# Mutating a minibinder against a DUF1330 domain-containing protein

The target was a DUF1330 domain-containing protein.

Target sequence: MPKAYWIAHVEVSDPETYEKYKAANAAPFAEYGARFVVRGGAQDVREGEAKSRTVVIEFPSLEAAKACYDSATYQAAKAIRDPISQGDLVIVEGYDG

Starting binder sequence: MSADEEVRLAVIRYIRALKANGITDPEEAERRIVRYMRENGYSEASIRWFLSIYREEAKKIMQ

This is the structural model for those sequences.
Amino acid sequence: MPKAYWIAHVEVSDPETYEKYKAANAAPFAEYGARFVVRGGAQDVREGEAKSRTVVIEFPSLEAAKACYDSATYQAAKAIRDPISQGDLVIVEGYDG
Amino acid sequence: MSADEEVRLAVIRYIRALKANGITDPEEAERRIVRYMRENGYSEASIRWFLSIYREEAKKIMQ
């Protein structure tokens, strides 16, 4: 079963509140087997535009990645970040080579 | 609802899920989530915040 990924590009307007979102998301991420692969590391934009923060989170399956997003616990965490951040989040199936 | 209240609710949901899955050792569950958070790059501030709430709420819910 291939892994799956949340890939997000985010701009954060209130870093202090965003830390609270991070604290709140630990539980659903742990429950659904999430592993951070990129967590706001240094960026070098070579082509196009990017927001200032990139996050890549690996899940054991596409089903787990979707279920985490749809879970009541994750959606409660998301409510903290919605008014103080913007960007995109895509859930994509990985490649099993 | 304030961000602080949302964090507390998320922690409470976590503890209730542990209990519903038959996890009876709240200290072991604490060690597991702390290890998870450290392995996944959560700040020490986020970990302390989570734990302060976890310890308070686990006493009430798990005894």
């Amino acid at each position: 079963m291939p892994k799956a990924y949340w890939i997000a590009h985010v701009e954060v307007s209130d870093p202090e509140t965003y830390e609270k979102y991070k604290a709140a998301n630990a539980a659903p991420f742990a429950e659904y087997g999430a592993r951070f692969v990129v967590r706001g590391g240094a960026q070098d934009v070579r082509e196009g535009e990017a927001k200032s923060r990139t996050v890549v989170i690996e899940f054991p399956s596409l089903e787990a990645a979707k279920a985490c997003y749809d879970s009541a616990t994750y959606q409660a965490a998301k409510a903290i970040r919605d008014p103080i951040s913007q960007g995109d989040l895509v859930i994509v199936e990985g490649y099993d080579g | 609802m304030s961000a602080d209240e949302e964090v507390r609710l998320a922690v409470i949901r976590y503890i209730r899920a542990l209990k519903a899955n038959g996890i009876t050792d709240p200290e072991e569950a604490e060690r597991r989530i702390v290890r998870y958070m450290r392995e996944n790059g959560y700040s020490e501030a986020s970990i302390r915040w989570f734990l302060s709430i976890y310890r308070e709420e686990a006493k009430k819910i798990m005894q």

The structures and the effect of each mutation were inferred from computational predictions, not measured.

## 1. R13Q

Once R13Q was in the binder, predicted affinity was about the same. Arginine and glutamine at this position in helix 1 both rested against target T73, which suggests that the contact did not need a positive charge. The starting design remained the parent sequence.

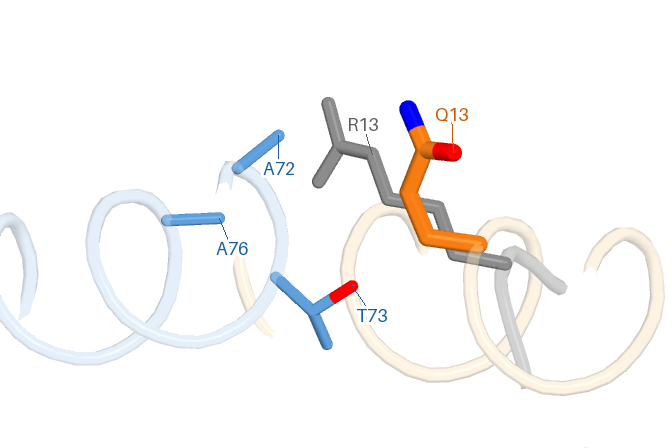
R13Q, with the old side chain in gray, the new one in orange, and target A72, T73 and A76 in blue. Here and below, any dashes link polar atoms that lie close in one sampled model; only those that persist from model to model count as bonds in the text.

## 2. Y42E

Y42E was predicted to hurt binding severely. From the loop between binder helices 2 and 3, tyrosine had packed against target K22, A26, F36 and R39 and hydrogen-bonded to N25. The mutant could not be placed reliably on the target, so its contacts are unknown, but a charged glutamate was probably a poor substitute for the broad ring.

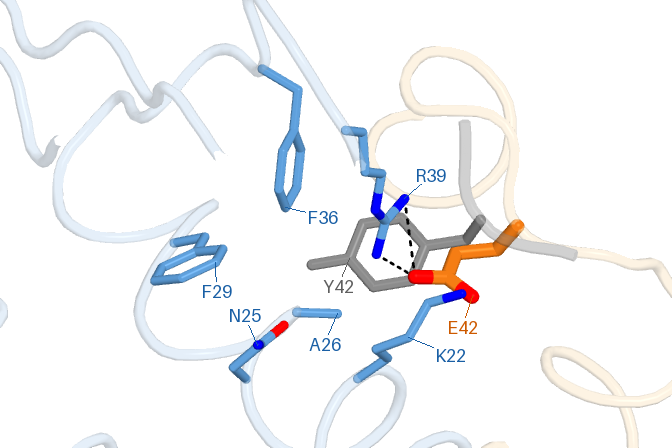
Y42E with target K22, N25, A26, F36 and R39.

## 3. E6L

When E6L was introduced into the parent sequence, modelled binding improved. Glutamate in helix 1 had touched target I80, whereas leucine reached both A79 and I80, a nonpolar patch that plausibly suited it better. Binder R13 also gained a hydrogen bond to the backbone of target A72, and binder W49 met target K20. E6L was carried forward.

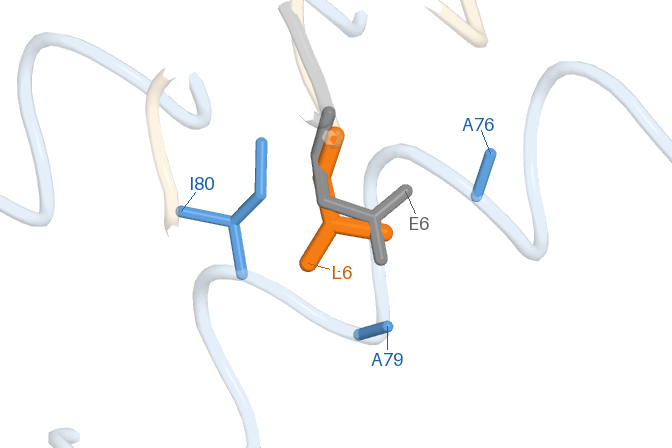
E6L with target A76, A79 and I80.

## 4. Y36R

When Y36R was applied, predicted binding weakened greatly. Tyrosine in helix 2 had lain against target F29, A30 and A34 and hydrogen-bonded to the A34 backbone. Arginine kept that bond but packed only against A30, so the aromatic ring's packing appeared to be what was missing.

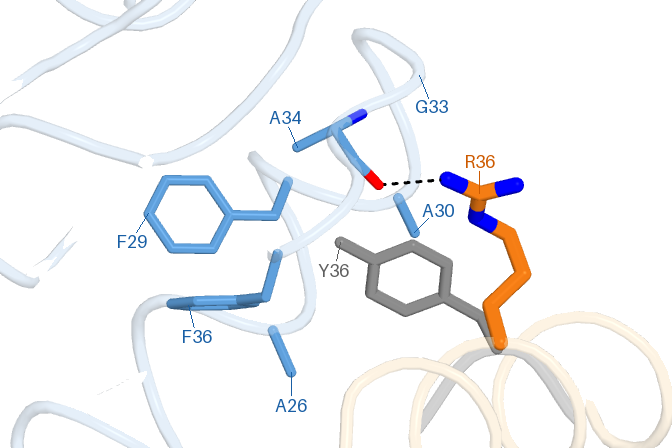
Y36R with target F29, A30 and A34.

## 5. Y42V

With Y42V in the sequence, computed affinity was far lower. Valine touched target K22 and A23 but lost tyrosine's contacts with N25, A26, F36 and R39. Binder N40 also lost its hydrogen bond to target F36, and helix 1 contacts shifted. Valine seemed too small to fill the site.

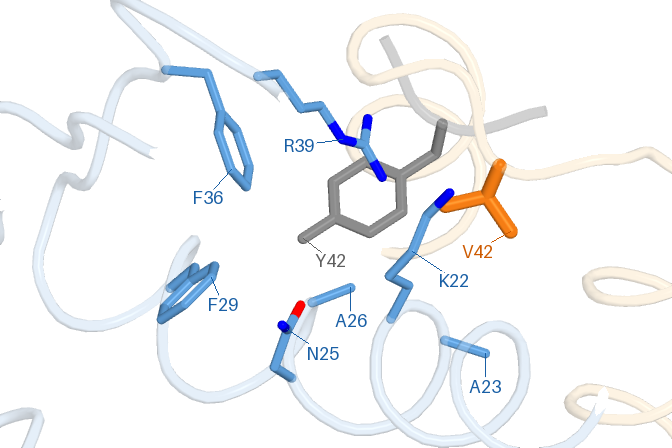
Y42V with target K22, A23, N25, A26, F36 and R39.

## 6. Y42W

Y42W hurt predicted binding, though less than glutamate or valine had. Tryptophan retained tyrosine's packing partners and added target N25 and F29, but hydrogen-bonded to the K22 backbone instead of N25. The site apparently favored an aromatic ring, particularly one with tyrosine's size and hydroxyl group, and Y42 stayed.

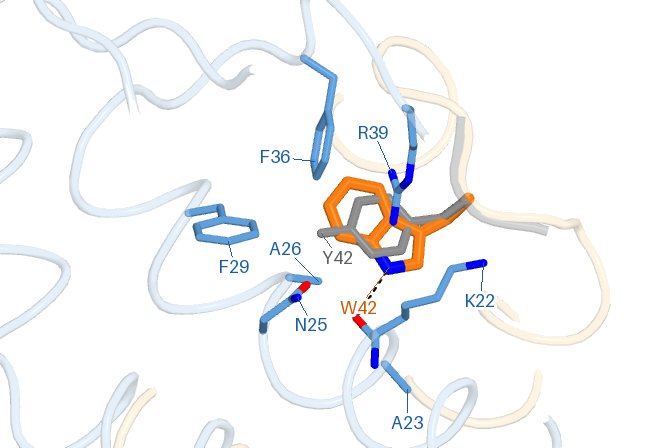
Y42W with target K22, N25, A26, F29, F36 and R39.

## 7. D4E

Introducing D4E into the parent sequence weakened modelled binding. Aspartate in helix 1 had formed a salt bridge with target K20, while glutamate made no consistent contact with the target. Since the charge was the same, the extra methylene group probably left the carboxylate poorly placed.

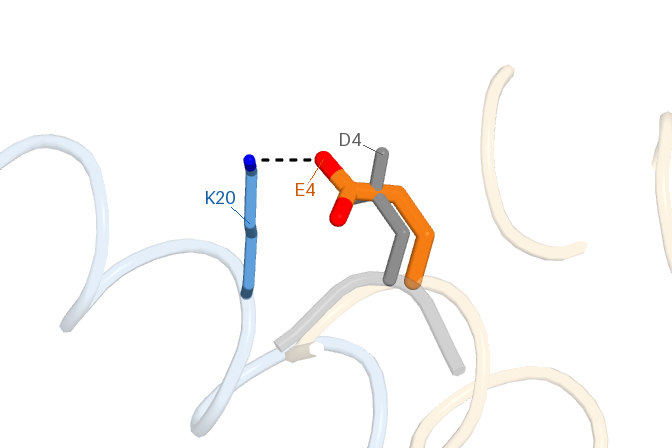
D4E with target K20.

## 8. N40D

When N40D was applied, binding was expected to weaken sharply. Like asparagine, aspartate at the end of helix 2 touched target F36 and made hydrogen bonds with the F36 backbone and R39. It also reached target R35, while binder R13 lost its bond to target A72. These small differences did not explain so large a drop, although aspartate's side chain does lack asparagine's hydrogen-bond donor.

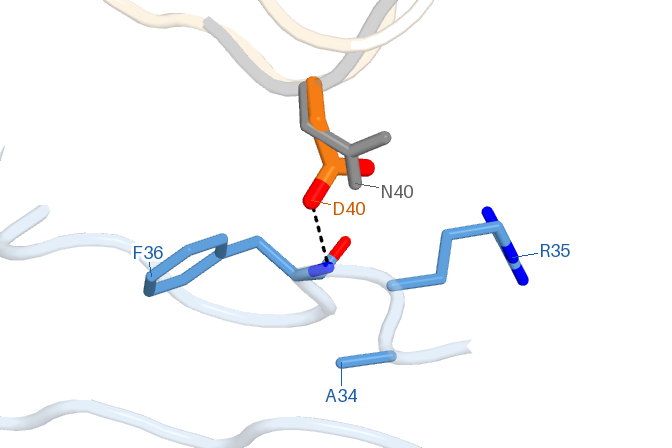
N40D with target A34, R35 and F36.

## 9. V7L

Once V7L was in place, predicted affinity was higher. Valine in helix 1 had leaned on target K20, whereas the longer leucine settled against A23 and A24, whose small side chains likely left room for it. Binder D4 now packed against target K20, though binder R13 lost its bond to target A72. V7L joined E6L in the parent sequence.

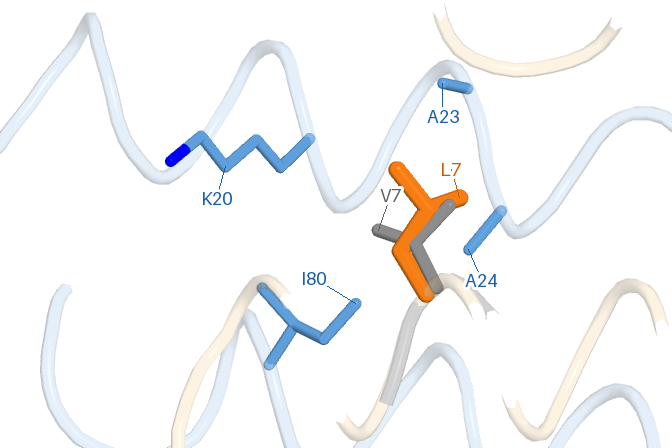
V7L with target K20, A23, A24 and I80.

## 10. I33L

I33L made little difference to predicted binding. Isoleucine in helix 2 had only grazed target A26, A27 and A30, and leucine sat more firmly on A26 and A27. Helix 1 both gained and lost contacts, which may have offset any benefit. The mutation was not kept.

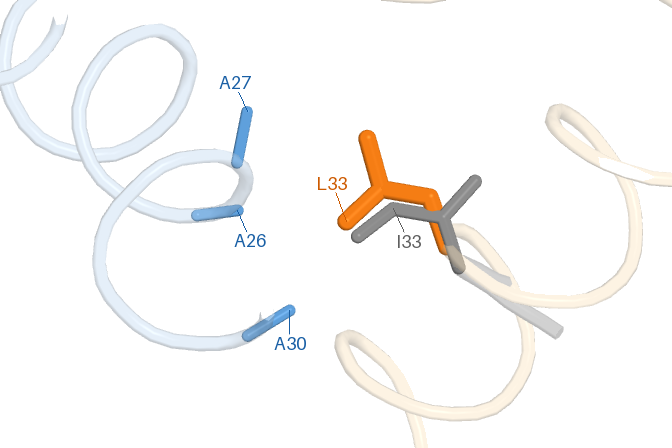
I33L with target A26, A27 and A30.

## 11. Y14W

When Y14W was introduced, modelled binding was essentially unchanged. Either aromatic residue in helix 1 lay against target A27, and the larger ring found no new partner. The parent sequence kept tyrosine.

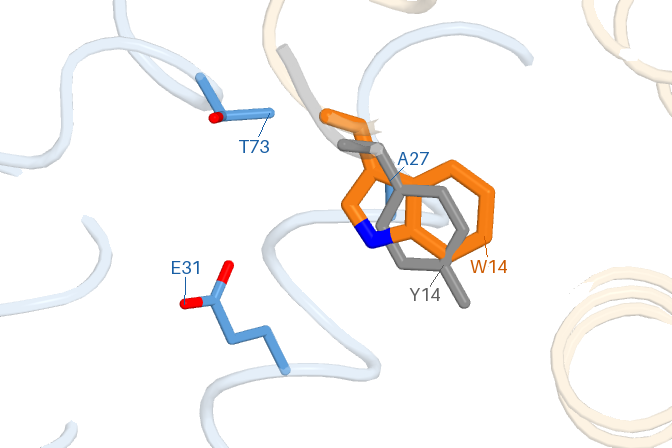
Y14W with target A27, E31 and T73.

## 12. L7Q

Applying L7Q was predicted to weaken binding greatly. Glutamine gave up leucine's contacts with target A23 and A24, instead touching K20 and hydrogen-bonding to its backbone. Binder A10 also lost contact with target A24, and binder S43 its bond to target E19. The new polar contact apparently could not replace nonpolar packing.

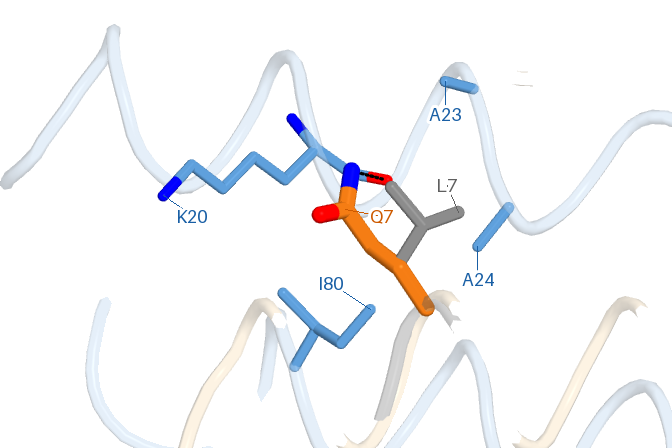
L7Q with target K20, A23 and A24.

## 13. S43Y

With S43Y in the sequence, computed affinity was lower. Serine in the loop had hydrogen-bonded to target E19, but tyrosine merely rested against it, and S46 in binder helix 3 lost its own bond to E19. The bulky ring probably disrupted an arrangement in which both small hydroxyl groups held the carboxylate.

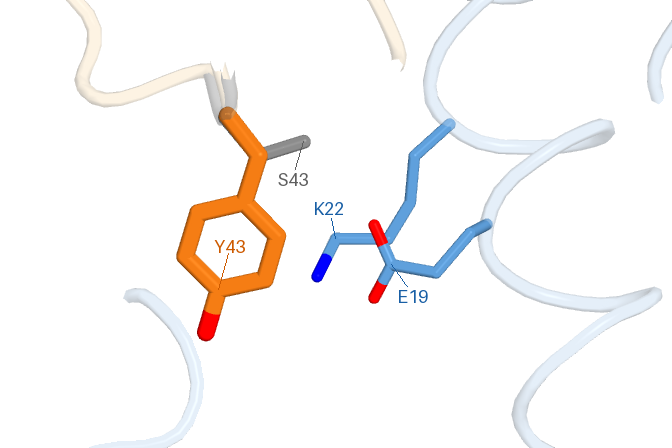
S43Y with target E19 and K22.

## 14. A3V

A3V neither helped nor hurt predicted binding appreciably. Alanine near the start of helix 1 had just brushed target T17, K20 and I80. Valine packed against them all, while binder D4 lost its packing with target K20, perhaps an even trade. Alanine was retained.

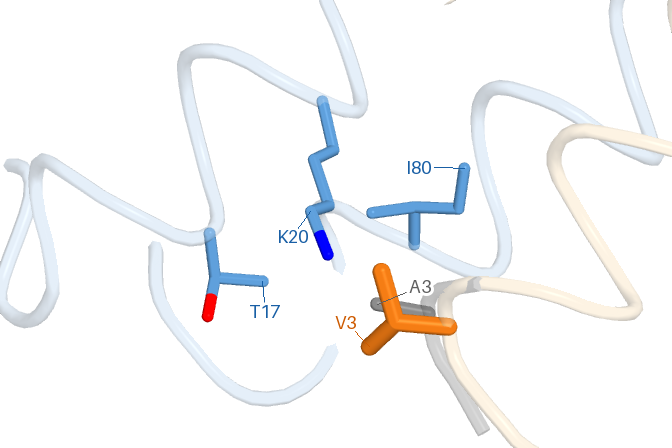
A3V with target T17, K20 and I80.

## 15. A10R

When A10R was introduced into the parent sequence, modelled binding weakened. Arginine in helix 1 kept alanine's contact with target A24 and added A76 and A77. However, binder L9, R13 and F50 lost their packing against target A76, A72 and A27, respectively. A long, charged side chain probably crowded this alanine-rich surface.

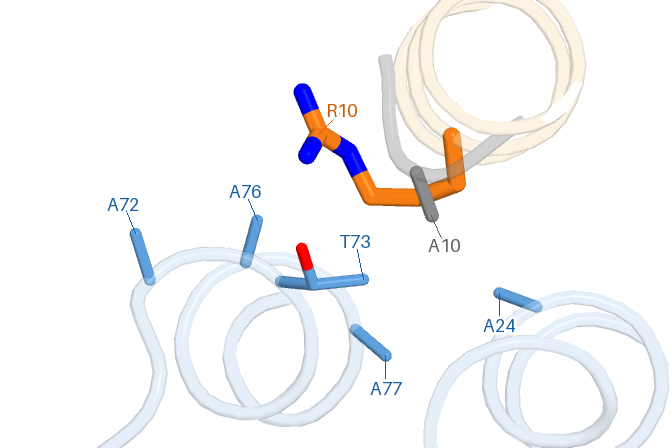
A10R with target A24, A72, A76 and A77.

## 16. A10T

When A10T was applied, predicted binding strengthened. Where alanine had packed only against target A24, threonine also reached T73, A76 and A77 and hydrogen-bonded to the A24 backbone. Binder G41 gained a backbone hydrogen bond to target R39, and binder F50 met target A26. Threonine seemed compact enough to fill the space without crowding it, and A10T was carried forward.

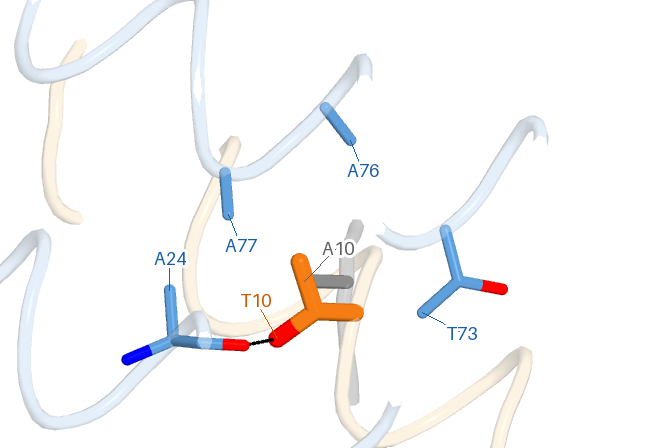
A10T with target A24, T73, A76 and A77.

## 17. A3I

Once A3I was in the sequence, predicted affinity stayed about the same. Isoleucine added target I80 to alanine's contact with K20, but binder D4, L9 and R13 each lost some packing. As with valine, extra bulk here seemed to bring no net benefit, and the parent sequence was kept.

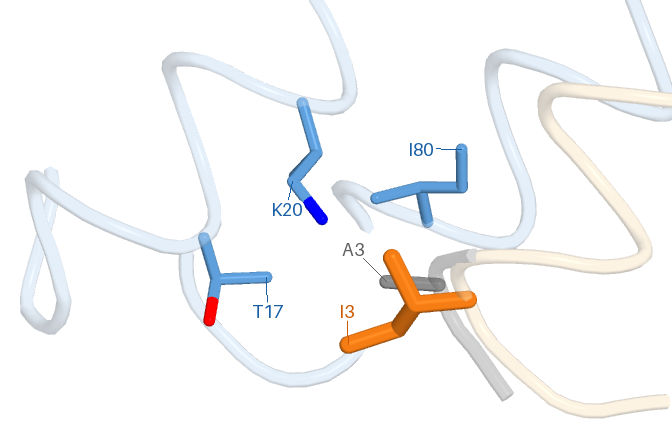
A3I with target T17, K20 and I80.

## The final design and the target's preferences

The best was design 16, which combined E6L, V7L and A10T. It had a confidently modelled interface and was predicted to bind far better than the starting design.

Final binder sequence: MSADELLRLTVIRYIRALKANGITDPEEAERRIVRYMRENGYSEASIRWFLSIYREEAKKIMQ

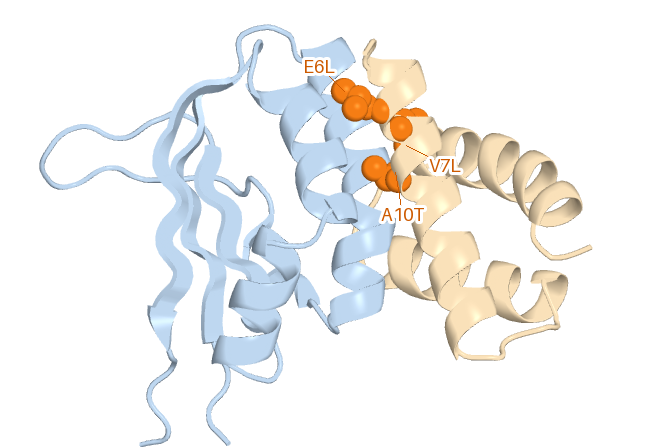
The final complex, with the target in pale blue, the binder in pale orange, and side chains that differ from the start as orange spheres.

Along binder helix 1, the predictions favor side chains that fit the target's alanine-rich helices: leucine at position 6 against target A76, A79 and I80, and leucine at 7 against target A23 and A24. Position 10 suits a compact threonine that both packs and bonds to the target backbone, and position 4 suits aspartate, paired with target K20.

In helix 2 and the following loop, they favor tyrosines at 36 and 42, each combining ring packing with a hydrogen bond, and a neutral asparagine at 40. Serine at 43 holds target E19 together with binder S46. Binder positions 3, 13, 14 and 33 tolerated the mutations tried without gaining from them.

The predictions argue most strongly against removing the aromatic ring at binder position 36 or 42, or placing aspartate at 40 or glutamine at 7. They also disfavor the larger side chains tried at 4, 10, 42 and 43 (glutamate, arginine, tryptophan and tyrosine, respectively), even where these touched more of the target.